Client: How does a small helical binder grip a surface where aromatic and aliphatic side chains mingle with acidic loops? My target is an acyl-homoserine-lactone synthase from Rhodobacterales.

Its sequence is: MELHTFTFIEQSFHGDCFPGYLRLRKRHFVDQLGWELSHDGCHEMDQYDHPLSIYSIVMEEGRVVGGARALPCNADWCGWSYMLGDAARGKIDAIPPDLMSNYPTSGRTWECTRLVLDDTRLNADERQTALKLVVHGLCRVARASGCEEMLSLSPTVFGRLLKRFGYDCQAYGRRYVGVEDGRLYGPFRMTCDPSVNLGLVERSNGDEVSSRRLLTRLVGQAA

My starting 63-residue minibinder is: MLKDYERLFDKLAKKFGNKKGYKKIKKLIRKMDEVGPDDEEAIEKIIEEFEEIIKEMKEEKKK

Computed backbone of the complex, before any changes:
Amino acid sequence: MELHTFTFIEQSFHGDCFPGYLRLRKRHFVDQLGWELSHDGCHEMDQYDHPLSIYSIVMEEGRVVGGARALPCNADWCGWSYMLGDAARGKIDAIPPDLMSNYPTSGRTWECTRLVLDDTRLNADERQTALKLVVHGLCRVARASGCEEMLSLSPTVFGRLLKRFGYDCQAYGRRYVGVEDGRLYGPFRMTCDPSVNLGLVERSNGDEVSSRRLLTRLVGQAA
Amino acid sequence: MLKDYERLFDKLAKKFGNKKGYKKIKKLIRKMDEVGPDDEEAIEKIIEEFEEIIKEMKEEKKK
């Protein structure tokens, strides 16, 4: 497995990683889960795919087998910040605006979204390895930019899974039933710690490819 | 490559109402697609253009 980490504008140096990730997102979130998202029949993309976002994507034999997106909670691109925060401002109908008592507004917290793994190419052990690589890539990039904590809105069963895998993942705020798929969702927080599962990550990652020039110049200090 | 999803990118630009910013970013992605990963001077110039766009959009928002 080969881990790629890059910003939106630097996707050009990572071959098919970004388009392949958009195709995997379309298959998973649109075709399998039935979410009503923007797509072109092959690729799923939204307003949080913009220059202040970073990507952690795993390649296997020239194909994307997993990935996720993250951005700092102080991001602002064309009026869009981060998904949970924008929901609190009433900008996202599908997400309740009152899930947390405190919505982060600094780069010390980053939001992780669109986590997806390829269940057609990877067995269960390989999916666990790919997940740990993806999370490591997000944490490594975010930590280098001053991130202390990762935030996500996830199915509650996924939060328990991350805890079993050694992540300090804690439920935060209230839960709700998703209108599009009927699953139980809630906010989760965990420490941004690239040392978790590092032994497995180092044994499993053939070559790491990282492009972070723009991130270090745009995403600054905690405000 | 941008050409793989360009039509979707243009659709999103219309939907979210800031066509000027998205048009400028699309141009920068094209430039980056044409530059080799070893051409550090060209890459640095593209990054500087992006920083200028961010600054312009912040100033435009204050008007």

Consultant: It has to cover the oily patches while leaving polar groups access to water or a partner. The structures and binding changes here all come from computation, not measurement.

Client: With binder glutamate 44 changed to lysine and methionine 57 to alanine, would it hold on more firmly?

Consultant: No, about as firmly, by prediction. In helix 3, position 44 loses its salt bridge to target Arg217, and position 57 leaves target Trp77. Binder Ile53 reaches that tryptophan, perhaps compensating. The starting sequence remains the working design.

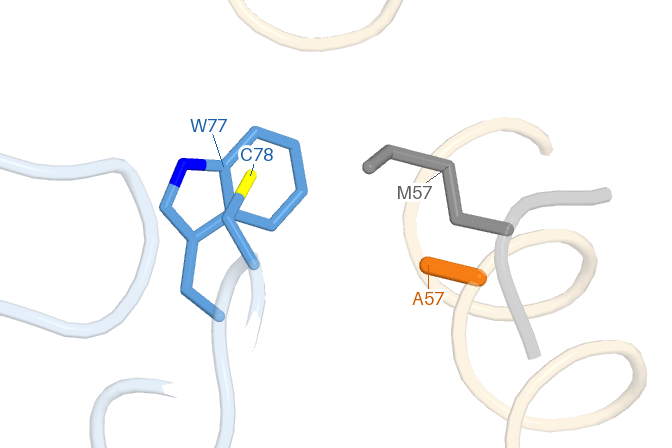
Methionine 57 to alanine beside target Trp77 and Cys78, with the old side chain gray, the new orange and target residues blue. Here and below, any dashes link polar atoms that lie close in one sampled model; the text goes by what most predictions agree on, which may be fewer bonds.

Client: Is the design with aspartate 4 to serine and methionine 32 to leucine stronger or weaker?

Consultant: Neither; predicted binding is equivalent. Ser4 removes a like-charge pairing with target Asp16 but only grazes Pro19. In helix 2, Leu32 keeps target Phe13 and trades Ser12 for Ile9. Neither mutation is kept.

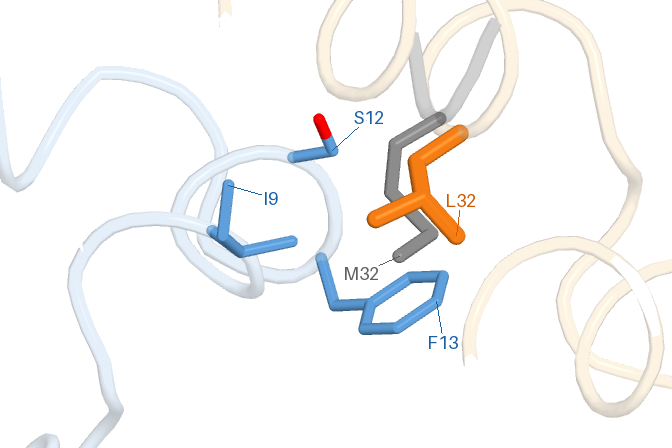
Methionine 32 to leucine, with target Ile9, Ser12 and Phe13.

Client: Do tyrosine 5 to glutamate, valine 35 to alanine and isoleucine 43 to proline reduce affinity?

Consultant: Yes, predicted affinity falls sharply, so all are dropped. Glu5 keeps the hydrogen bond to target Gln11 but loses the ring's contacts with Pro19, Leu22, His43 and Met45. Ala35 and Pro43 draw back from target Phe13, and proline may distort helix 3. The blame could be shared.

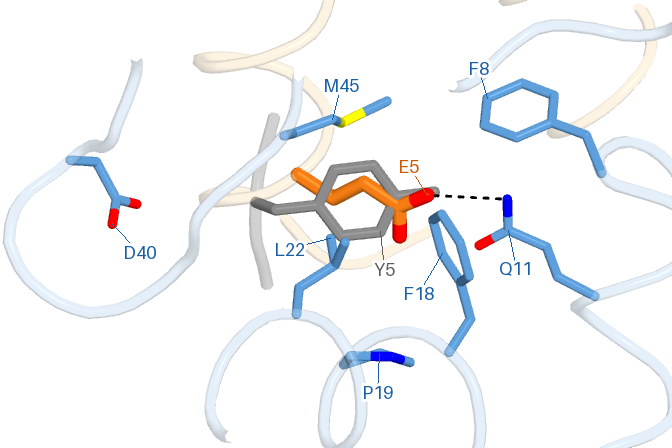
Tyrosine 5 to glutamate, with target Gln11, Phe18, Pro19, Leu22 and Met45.

Client: True or false: phenylalanine 16 to tryptophan costs some binding.

Consultant: False; modelled binding is retained. The larger ring in helix 1 still rests against target Gln47 and Trp80 and adds Asp46, while binder Pro37 loses target Phe13. The working design stays unchanged.

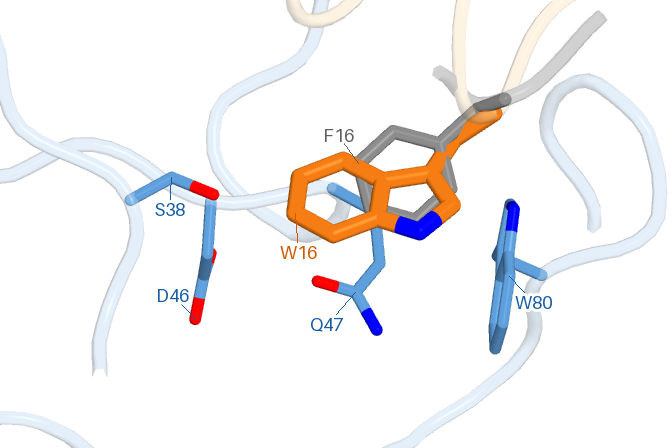
Phenylalanine 16 to tryptophan, with target Asp46, Gln47 and Trp80.

Client: How do aspartate 4 to tyrosine and leucine 12 to lysine alter recognition?

Consultant: Predicted recognition worsens, and both are discarded. Tyr4 keeps target Pro19; Lys12 keeps target Met45 and Asp46 and hydrogen-bonds to the Asp49 backbone. Those contacts look harmless, so the cost may lie elsewhere: binder Phe9 loses target Met45, and binder Asn18 loses target Cys78.

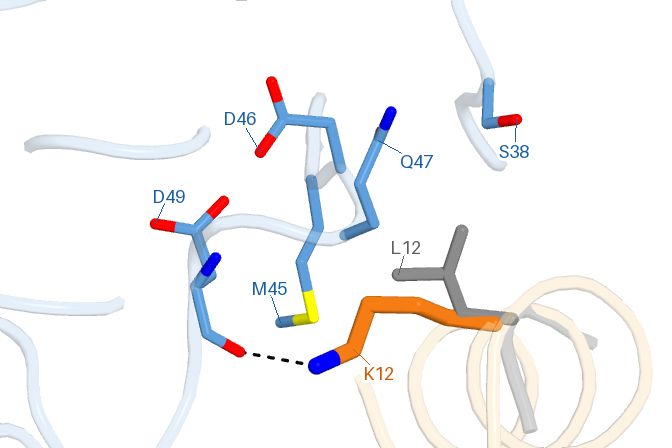
Leucine 12 to lysine, with target Met45, Asp46 and Asp49.

Client: Would phenylalanine 9 to valine, phenylalanine 16 to glutamate and leucine 28 to lysine be a step backward?

Consultant: Yes, computed binding worsens, so none stays. Val9 no longer reaches target Phe8. Glu16 hydrogen-bonds to target Trp80, but partly burying a charge may cost more than that repays. Position 28 has no consistent target contact either way.

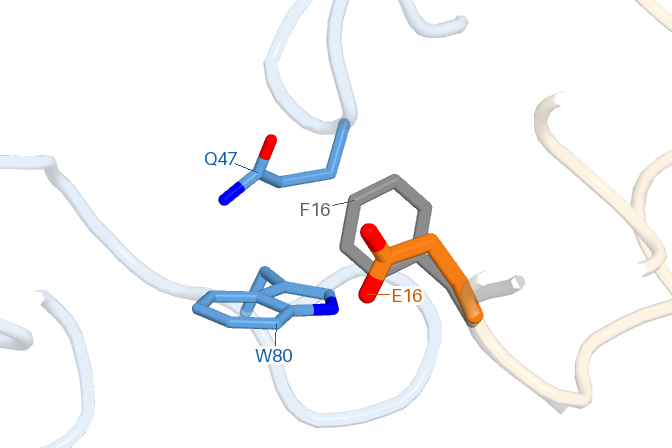
Phenylalanine 16 to glutamate, with target Gln47 and Trp80.

Client: Would tyrosine 5 to serine, leucine 8 to valine and isoleucine 29 to tyrosine give a firmer hold?

Consultant: No, a looser one is predicted, and the working design stands. Val8 touches target Leu22 and Met45 but leaves the Ser38 to Glu44 stretch; Tyr29 trades target Phe8 for Gln11 and Ser12. Ser5, like glutamate, keeps the bond to target Gln11 while losing packing, which suggests tyrosine's ring matters.

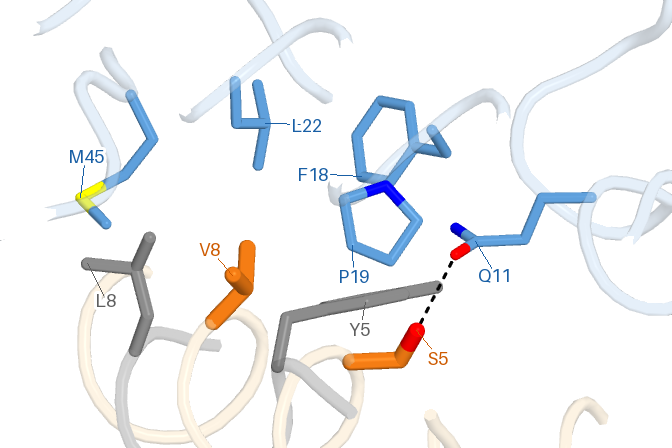
Leucine 8 to valine and tyrosine 5 to serine near target Gln11, Leu22 and Met45, with the old binder overlaid on the new pose.

Client: Do leucine 12 to valine and lysine 61 to arginine make a stronger binder or a weaker one?

Consultant: A stronger one, by prediction, and both enter the working design. Val12 keeps target Met45 and Asp46 with less bulk. In helix 3, Arg61 preserves the salt bridge to target Asp76 and also lies against Cys78 and Gly79, despite approaching target Arg89. Its broad, flat charged group may suit that loop, though neither mutation is tested alone.

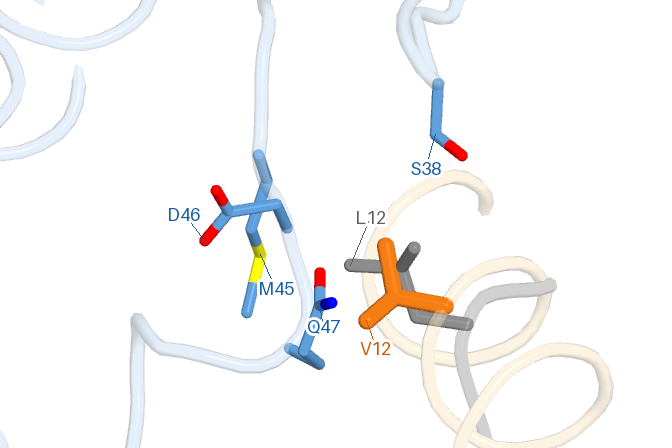
Leucine 12 to valine, with target Met45 and Asp46.

Client: Does leucine 8 to alanine reduce affinity?

Consultant: No, it raises predicted affinity and is carried forward. Leucine touches much of the target loop from Ser38 to Met45; alanine sits against target Asp40 with a backbone hydrogen bond. Binder Asp4 gains a backbone hydrogen bond with target His43, and binder Arg7 reaches Asp40. The smaller side chain probably lets helix 1 settle closer.

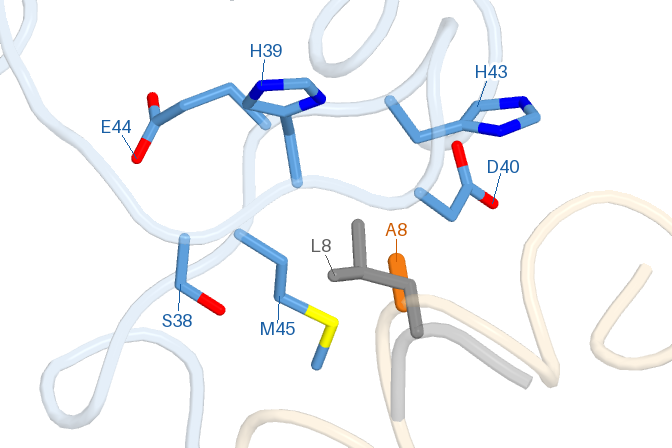
Leucine 8 to alanine, with target Ser38, Asp40, His43 and Met45.

Client: True or false: isoleucine 43 to valine with phenylalanine 50 to valine costs binding.

Consultant: False; binding is expected to hold. In helix 3, Val43 retains target Phe13 and Arg213, while Val50 retains target Ile9 and Pro51 and adds Leu214. Smaller hydrophobic residues seem sufficient, but neither is adopted.

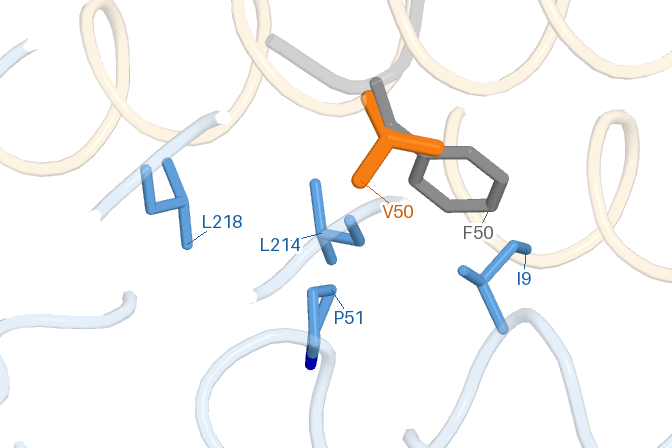
Phenylalanine 50 to valine, with target Ile9, Pro51 and Leu214.

Client: How do arginine 7 to proline and proline 37 to lysine alter recognition?

Consultant: Modelled recognition is unchanged, and neither is kept. Position 7 still meets target Asp40, although proline generally suits helices poorly. Loop position 37 still meets target Phe13, plausibly through lysine's hydrocarbon stem.

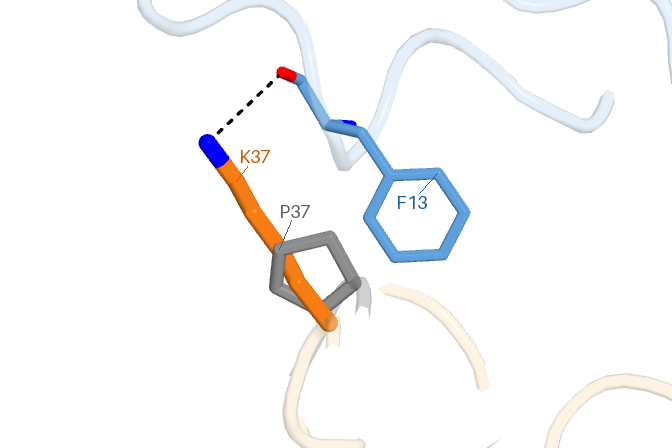
Proline 37 to lysine, with target Phe13.

Client: Would phenylalanine 16 to tryptophan be a step backward in the present working design?

Consultant: No, the prediction is more like standing still. Tryptophan keeps target Gln47 and Trp80, including a backbone hydrogen bond with the latter, and adds Ser38 and Asp46. Binder Ile54 meanwhile loses target Leu218. Phenylalanine stays.

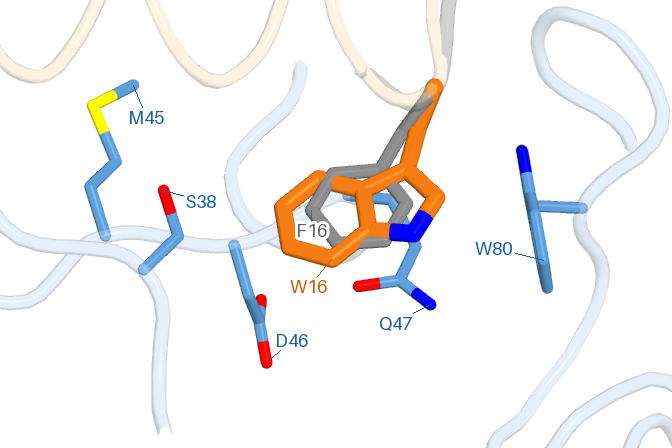
Phenylalanine 16 to tryptophan, with target Ser38, Asp46, Gln47 and Trp80.

Client: Would isoleucine 29 to leucine make the binder hold more firmly?

Consultant: No, the computed grip is about the same. Both isomers meet target Phe8 from helix 2, and leucine's added contact with target Gln11 brings no evident benefit. Isoleucine remains.

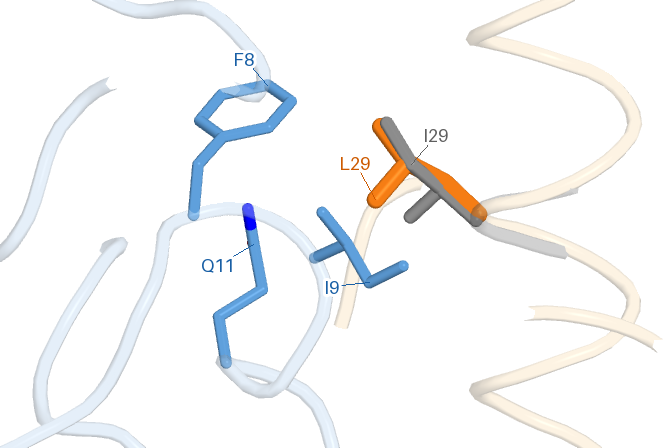
Isoleucine 29 to leucine, with target Phe8 and Gln11.

Client: Is the design with isoleucine 25 to leucine, proline 37 to lysine and methionine 57 to aspartate stronger or weaker?

Consultant: Stronger, as modelled, and all three join the working design. In helix 2, Leu25 keeps target Pro51 and Trp77 and adds Phe8. Asp57 stays against target Trp77 and hydrogen-bonds to the Cys78 backbone, despite the like charge of nearby Asp76. Lys37 keeps target Phe13. The gain plausibly arises at 25 or 57, but neither is isolated.

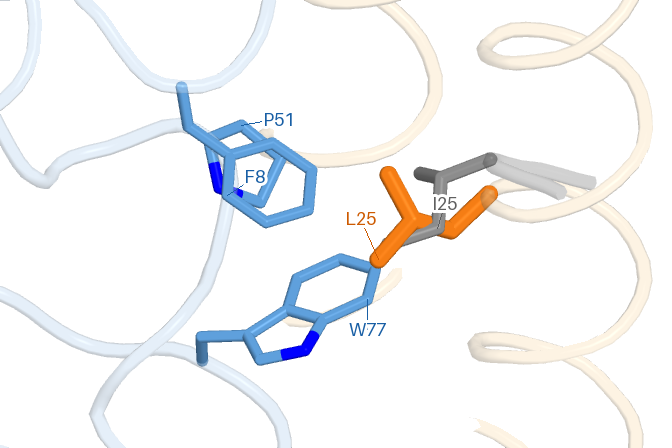
Isoleucine 25 to leucine, with target Phe8, Pro51 and Trp77.

Client: Do methionine 1 to histidine, valine 35 to phenylalanine and aspartate 57 to valine reduce affinity?

Consultant: Yes, predicted affinity drops, so none is kept. Val57 still touches target Trp77 and Cys78 and removes the charge conflict, but loses the hydrogen bond, which may matter more. Phe35 only brushes target Phe13, where valine sits snugly, and position 1 remains peripheral.

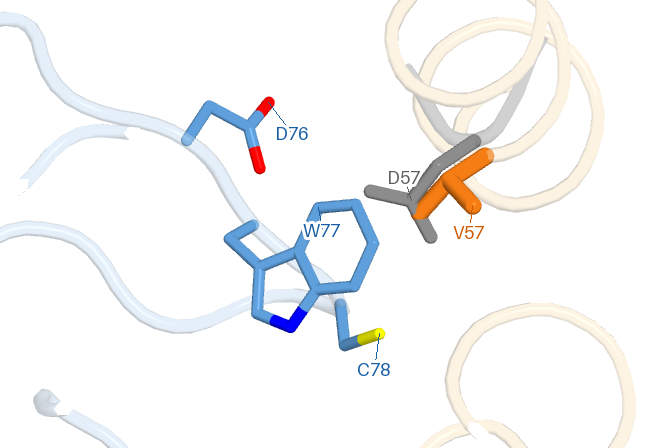
Aspartate 57 to valine, with target Asp76, Trp77 and Cys78.

Client: Which design is best overall?

Consultant: The one carrying Ala8, Val12, Leu25, Lys37, Asp57 and Arg61, which is predicted to bind far better than the start.

Its sequence is: MLKDYERAFDKVAKKFGNKKGYKKLKKLIRKMDEVGKDDEEAIEKIIEEFEEIIKEDKEERKK

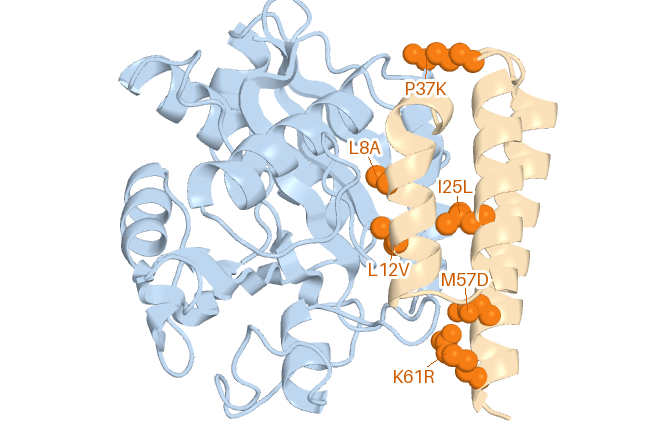
The final complex, with the target pale blue, the binder pale orange and side chains that differ from the start as orange spheres.

Client: What does this target want from a binder?

Consultant: On helix 1, the predictions favor aromatic rings at position 5, against target Phe18, Pro19, Leu22 and Met45, and at 16, against target Trp80, where tryptophan offers no advantage over phenylalanine. Between them they favor small side chains: alanine at 8, the only gain traced to a single mutation, and possibly valine at 12.

On helix 2, they favor aliphatic residues at 25 and 29 around target Phe8. On helix 3, modest hydrophobic residues suffice at 43 and 50, while a hydrogen-bond acceptor at 57 and arginine at 61 appear to suit the target loop from Asp76 to Gly79.

They argue against bulk at 8. More tentatively, since these mutations come in groups, they discourage removing the rings at 5, 9 and 16, or placing lysine at 12, proline at 43 or valine at 57.